# Nanobody substitutions against Hsp15

The target is heat shock protein Hsp15 from Rhodobacterales.

Target sequence: MARRAKKGGGTAAPNQNGSPDEDTDSPDSCRIDKWLFYTRFFKTRSLATEMITKGRLRINGQRQPKPGHAVRPGDTLTFPMAKETRVIRVGSIATRRGPAAEAQSHYTDLAPPPDATLSPLE

Starting nanobody, numbered sequentially along the chain: QVQLVESGGGLVQPGGSLRLSCAASRSLSDLLSLGWYRQAPGKERESVASHFPYDIILYADSVKGRFTISRDNAKNTVYLQMNSLKPEDTAVYYCTTRFGDSPPPSWGQGTQVTVSS

Backbone model:
Amino acid sequence: MARRAKKGGGTAAPNQNGSPDEDTDSPDSCRIDKWLFYTRFFKTRSLATEMITKGRLRINGQRQPKPGHAVRPGDTLTFPMAKETRVIRVGSIATRRGPAAEAQSHYTDLAPPPDATLSPLE
Amino acid sequence: QVQLVESGGGLVQPGGSLRLSCAASRSLSDLLSLGWYRQAPGKERESVASHFPYDIILYADSVKGRFTISRDNAKNTVYLQMNSLKPEDTAVYYCTTRFGDSPPPSWGQGTQVTVSS
């Protein structure tokens, strides 16, 4: 390993738009492409990365084409899925791709699809 | 728990305008999201207009340019201004809100809009 300190200024190990080390995540942030994968919005991290690099993601109202951009609790995410636009408030930073219930505990869906919970007039 | 009461619906001719109101039983100061949905007979409820944090506003493609969502915090009221109404806009319109301290969204009882000659 090069003696490069985190502040060496030279080229570090390869990275994918993130920090030169693999552990840039913290309790309060991680890469948005990882988060979207961990929370099951995308079946693979590569699918999340593709959506982001095509410029389809907004974070807090601003387009964010960098898949390594840090996401934090309280951020509002807007992005397309096949049939709908999702608007998601980040509640916490997921650390793994867990079961669906765990994934859902990390966010609030601000624009849930209309479903059987509808209260019809008749 | 928040109560929402929609009003302002009615019968209107094609090309006409209506403004729907949704009075909330609490202050809108910590509102996380608000929206208008509609349901026509025999169809699923669909989103019409929604307002989210950071001024993110989404409209259904069928209403873009004709409908405008807004609110008046002093009156605890959300509005939907509907212009250039068409027969396909005929539906029951519901408002919905979500506050930061309340997990499920609140829904109103609905107001009928009928666009017909």

All structures and binding outcomes here are computed predictions, not measurements.

## Trial 1: L32I/F52Y/I56Y

L32I/F52Y/I56Y underperforms the starting design in silico. In the nanobody's CDR1, I32 keeps leucine's contact with target L110 but loses target R89. In CDR2, Y52 holds only target V87, where phenylalanine also reached L110 and A111, while Y56 rests against target T78, which isoleucine only grazed.

The pose shifts, and nanobody P53 also leaves target L110. Thinner packing around that leucine may explain the drop, though no single substitution can be blamed.

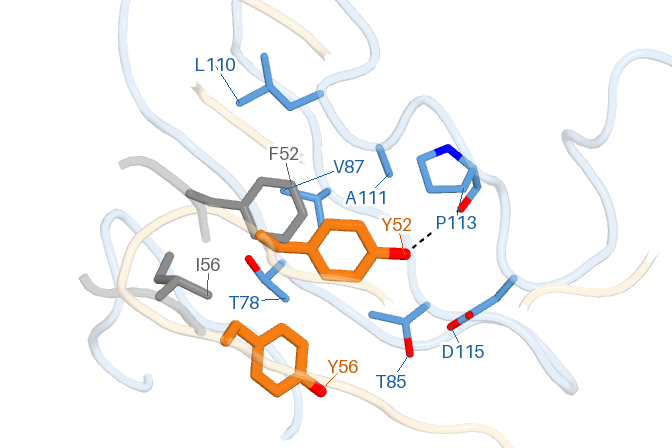
F52Y and I56Y near target T78, V87, L110 and A111, with old side chains in gray, new ones in orange and target residues in blue. Each close-up shows one of several predicted models, with close polar atoms joined by dashes; the text goes by what most predictions agree on, which may be fewer bonds.

## Trial 2: F52Y

F52Y alone ranks about the same as the starting design, which remains the working design. Tyrosine covers target V87, L110 and A111 just as phenylalanine does. This nonpolar patch seems to tolerate the added hydroxyl, so the loss in trial 1 probably involves the other substitutions.

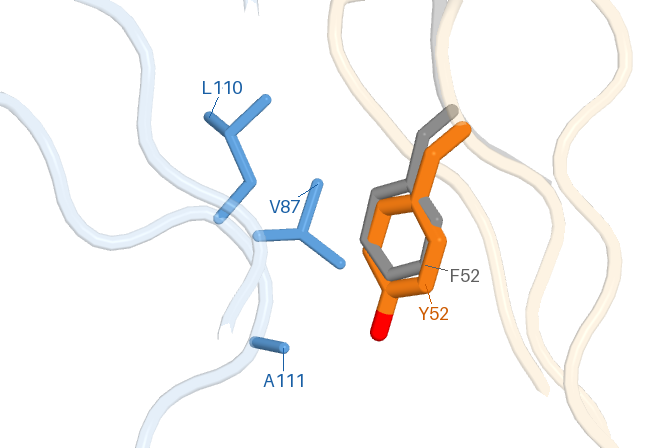
F52Y beside target V87, L110 and A111.

## Trial 3: F52V/P53F/R98N

The predicted effect of F52V/P53F/R98N is strongly negative. The variant has no reliable pose, so only the old contacts offer clues. Valine shrinks the side chain over target V87, L110 and A111, phenylalanine replaces a rigid proline against target L110, and asparagine shortens the CDR3 residue that reached target T108. Any of these could contribute.

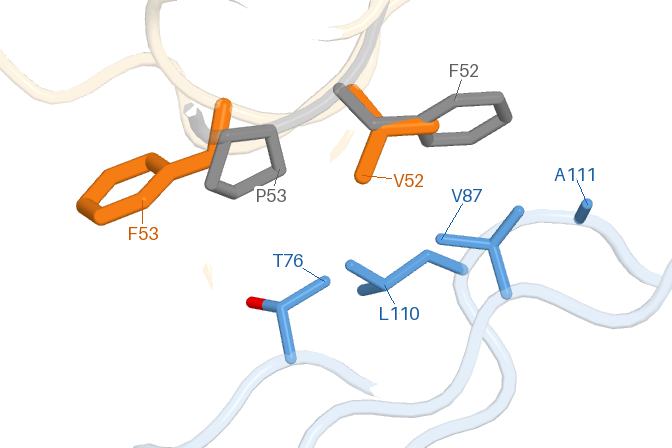
P53F and F52V, laid onto the earlier pose, near target T76, V87, L110 and A111.

## Trial 4: F52G

F52G ranks far worse, and the nanobody can no longer be placed with confidence. Glycine removes the whole side chain from the patch formed by target V87, L110 and A111 and makes the backbone more flexible. Since tyrosine is tolerated, a large ring here appears to anchor the interface.

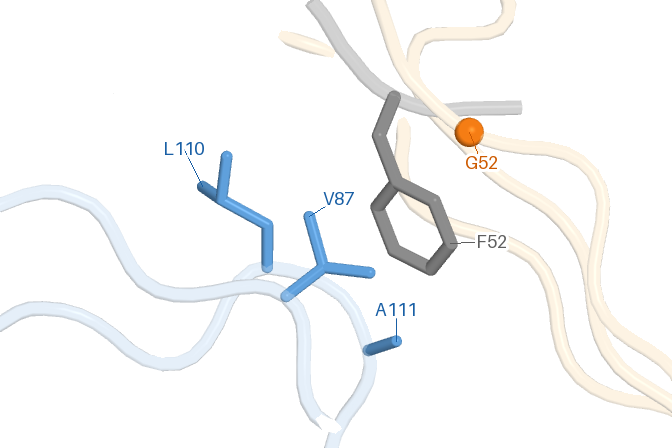
F52G beside target V87, L110 and A111.

## Trial 5: P53G/I56L/R98Q

P53G/I56L/R98Q underperforms by a wide margin in silico, leaving the binding mode uncertain. Glycine may loosen CDR2 where proline met target L110, and glutamine lacks the length and charge of the arginine beside target T108. Leucine is a modest change at a position that only brushed target G61 and T78. Their effects cannot be separated.

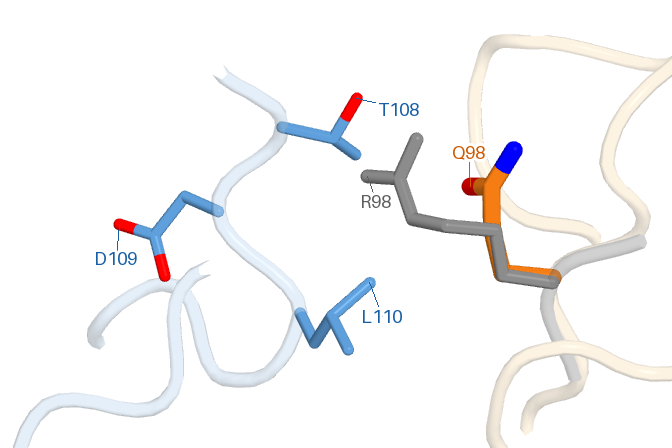
R98Q, laid onto the earlier pose, near target T108, D109 and L110.

## Trial 6: Y54Q

Y54Q ranks worse than the working design. The CDR2 tyrosine lay against target N60, in a loop, and T76, on a strand. Glutamine keeps the N60 contact and hydrogen-bonds to T76, but the pose shifts. The new bond apparently does not make up for the ring's broad surface.

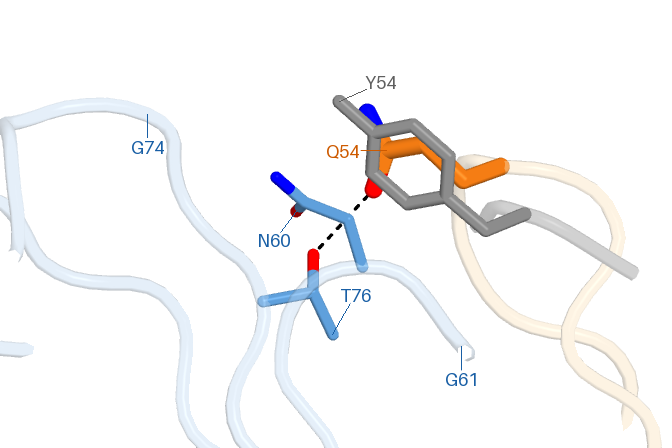
Y54Q beside target N60, G61 and T76.

## Trial 7: L32V/Y54P/R98N

For L32V/Y54P/R98N, the predicted effect is strongly negative, and no dependable pose emerges. All three side chains get smaller: position 32 beside target R89 and L110, position 54 beside N60 and T76, and position 98 beside T108. Lost packing is a plausible cause, and proline may also distort CDR2.

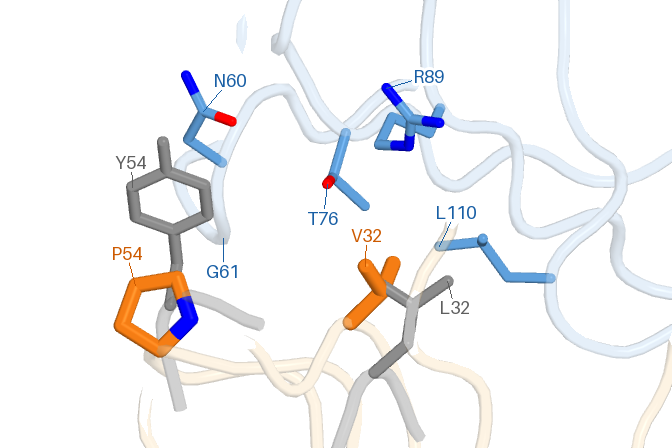
Y54P and L32V near target N60, T76, R89 and L110.

## Trial 8: I56F/I57A/P105R

I56F/I57A/P105R outperforms the starting design in silico and becomes the working design. Where isoleucine only skimmed the target, F56 lies against T78, V87 and P120. A57 lightly touches target P120, which I57 did not, while CDR3 position 105 has no stable contact before or after.

The pose shifts and the nanobody's framework engages further: Y37 and S47 hydrogen-bond to target D115, and S47 meets target L118. A broader hold on the target's C-terminal stretch may explain the gain, but the credit belongs to the set.

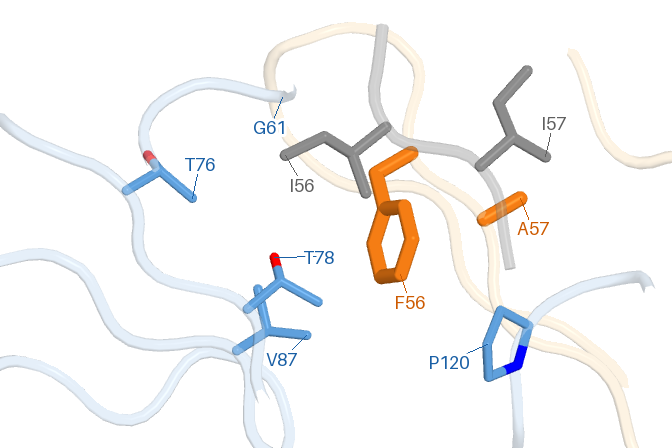
I56F and I57A near target T78, V87 and P120.

## Trial 9: S29K

S29K is neutral in silico and is not kept. Neither serine nor lysine at this CDR1 position makes a lasting contact with the target, so the added charge probably faces solvent.

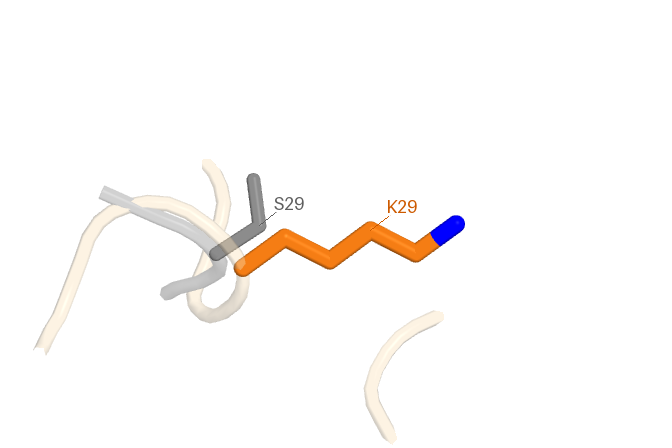
S29K, with no target residue close enough to be drawn.

## Trial 10: F56Q

F56Q ranks better and enters the working design. Glutamine gives up the ring's packing on target T78, V87 and P120, instead resting on G61 and hydrogen-bonding to T78. Nanobody S50 loses a hydrogen bond to target D115.

Threonine offers a hydroxyl as well as a methyl group, and a polar partner for it seems worth more here than extra nonpolar contact. The same amino acid fares badly at position 54, so the benefit depends on the site.

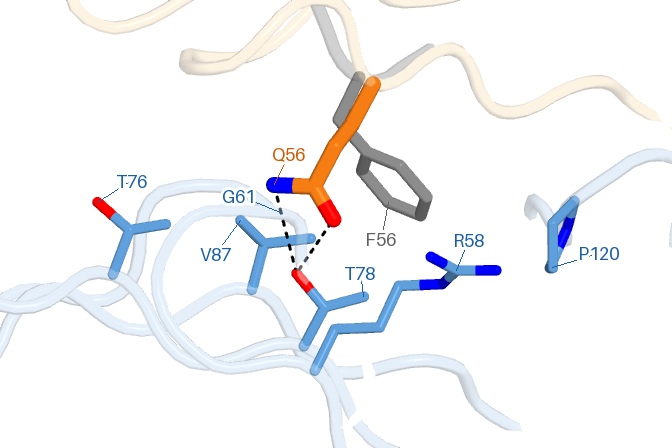
F56Q near target G61, T78, V87 and P120.

## Trial 11: L32A

L32A has a negative predicted effect. Alanine scarcely reaches target R89 and L110, which leucine packed against, and nanobody S47 loses its hydrogen bond to target D115. Position 32 seems to need enough nonpolar length to span the gap.

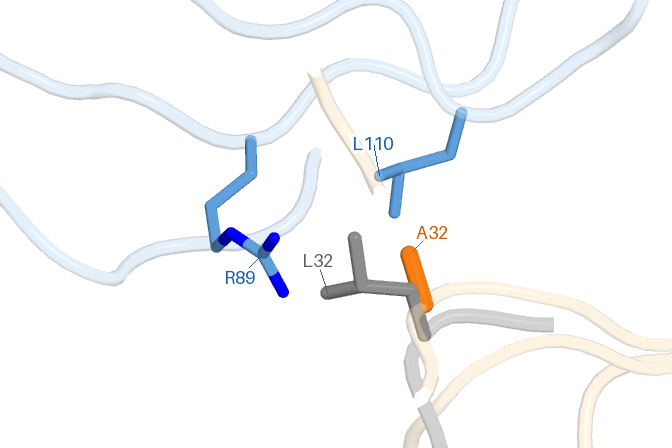
L32A beside target R89 and L110.

## Trial 12: L31Y/Q56F/G100L

L31Y/Q56F/G100L outperforms the working design in silico and replaces it. CDR1 position 31 stays clear of the target. F56 trades the T78 hydrogen bond and G61 contact for packing on target T78, T85, V87 and P120. In CDR3, L100 grazes target R89, where glycine made no stable contact, and elsewhere nanobody P53 leaves target L110.

Because this reverses the favorable substitution of trial 10, the gain may come from L31Y or G100L. The contacts do little to explain it.

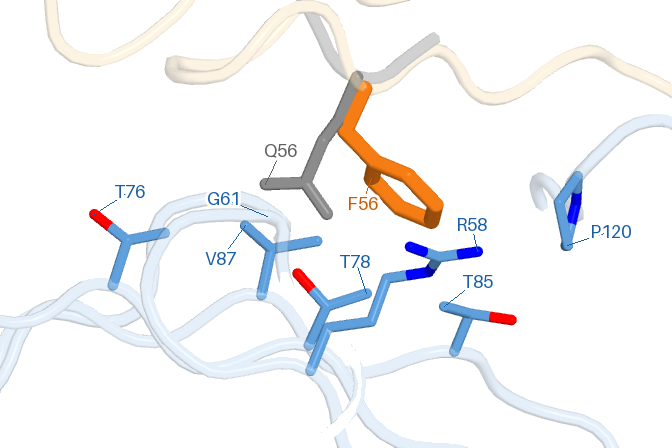
Q56F near target G61, T78, T85, V87 and P120.

## Trial 13: L32Y/L58Y/Y59I

L32Y/L58Y/Y59I ranks far worse, with no trustworthy pose. In the working design, L32 meets target L110, and CDR2's L58 sits among target T85, L118, S119 and P120. Nanobody Y59 rests on target L121 and forms a backbone-to-backbone hydrogen bond with S119.

Tyrosines may crowd the two leucine sites, while isoleucine could fit L121 less well or disturb the backbone pairing. The trial cannot distinguish these possibilities.

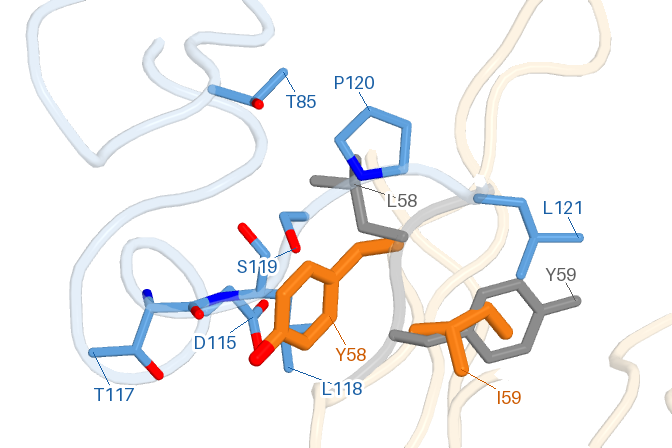
L58Y and Y59I, laid onto the earlier pose, near target T85 and L118 to L121.

## Trial 14: L32F/Y54G/F56V

The predicted effect of L32F/Y54G/F56V is heavily negative. F32 adds target T108 to the existing L110 contact, and nanobody P53 returns to L110. However, G54 only brushes target N60, G61 and T76, which tyrosine covered, and V56 grazes G61, T76 and T78 in place of phenylalanine's wider packing.

Hydrogen bonds from nanobody D61 to target S119 and from nanobody R98 to the backbone of target D109 also disappear. These losses seem to outweigh any added packing near L110.

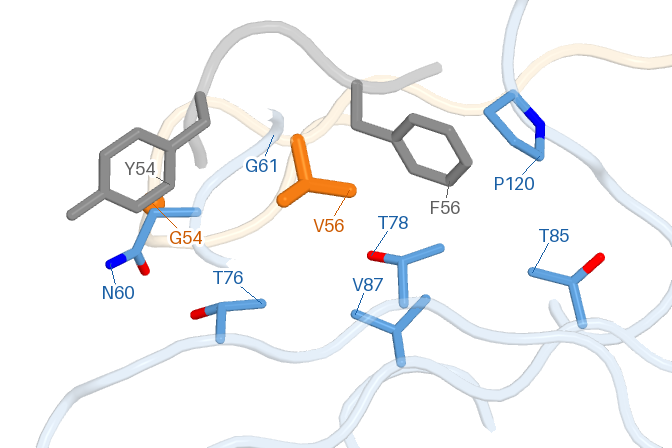
F56V and Y54G near target N60, G61, T76, T78 and V87.

## Trial 15: Y54L

Y54L underperforms severely in silico, and its placement on the target is unresolved. Leucine is hydrophobic but lacks the flat ring and hydroxyl of the tyrosine that lay across target N60, G61 and T76. Since glutamine also falls short, this fairly polar surface appears to favor tyrosine's shape over polarity or hydrophobicity alone.

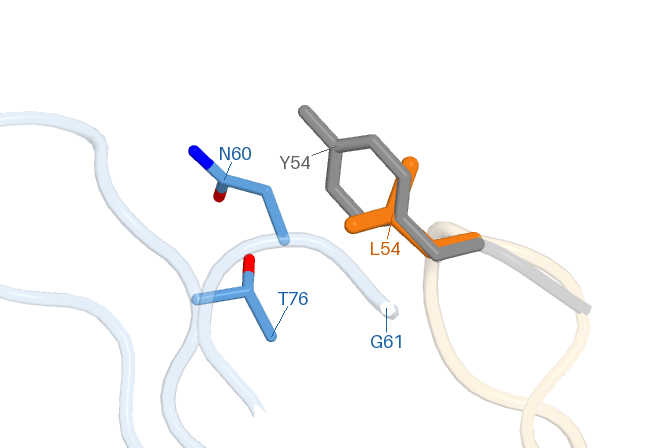
Y54L, laid onto the earlier pose, beside target N60, G61 and T76.

## Trial 16: Y54D/A57S/Y59T

Y54D/A57S/Y59T ranks far worse and yields no reliable complex. Aspartate puts a short, charged group where the ring covered target N60, G61 and T76. Serine adds a hydroxyl near target P120, and threonine removes the ring that met target L121. Losing Y54 could be enough, given the single substitutions there, but the others may contribute.

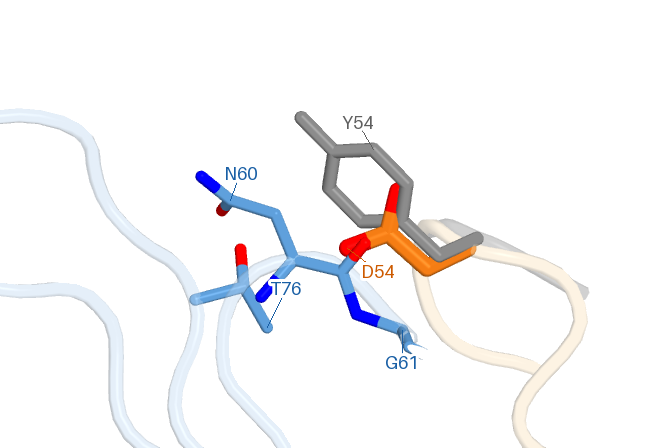
Y54D, laid onto the earlier pose, beside target N60, G61 and T76.

## Trial 17: F56Q

F56Q has a positive predicted effect and is kept. Glutamine again rests on target G61 and hydrogen-bonds to T78, replacing the ring's contacts with T78, T85, V87 and P120. Nanobody Y37 gains packing on target D115, while nanobody D61 loses its bond to target S119.

Glutamine thus ranks above phenylalanine in both backgrounds, which supports the inference that trial 12 gains through its other substitutions.

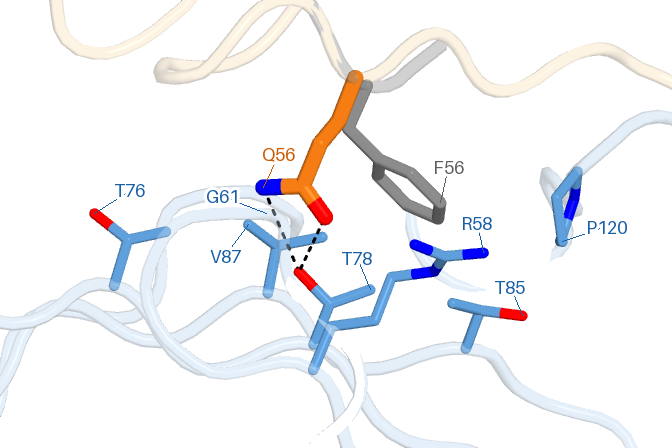
F56Q near target G61, T78, T85, V87 and P120.

## What the predictions favor

The best design carries L31Y/I56Q/I57A/G100L/P105R. It ranks far better than the starting nanobody, and its interface is predicted with confidence.

Final sequence: QVQLVESGGGLVQPGGSLRLSCAASRSLSDYLSLGWYRQAPGKERESVASHFPYDQALYADSVKGRFTISRDNAKNTVYLQMNSLKPEDTAVYYCTTRFLDSPPRSWGQGTQVTVSS

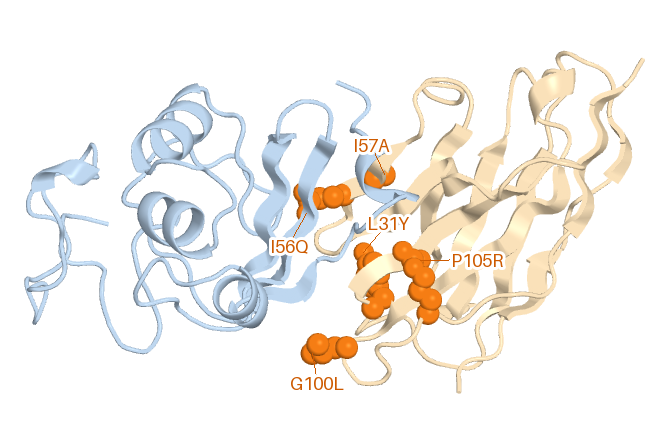
The final complex, with the target in pale blue, the nanobody in pale orange and side chains that differ from the start as orange spheres.

The predictions favor an aromatic ring at nanobody position 52, either phenylalanine or tyrosine, over target V87, L110 and A111, with leucine at 32 also meeting L110. Along target N60, G61, T76 and T78, they favor tyrosine at 54 for packing and glutamine at 56 for its hydrogen bond to T78.

The target's C-terminal stretch carries much of the remaining modelled interface. Its D115 takes hydrogen bonds from nanobody Y37 and S47 and, in the final design, a salt bridge from R105. Nanobody L58, Y59 and K64 hold target L118 to L121 through packing and hydrogen bonds. In CDR3, R98 bonds to the backbone of target D109, and L100 lies against target R89. None of these nanobody residues is tested alone, so their individual worth is less certain.

The clearest things to avoid are stripping the ring from position 52, shortening L32 to alanine, and replacing Y54 with a nonaromatic side chain. Combinations that alter P53, L58, Y59 or R98 also rank far worse, so the predictions favor leaving those residues in place.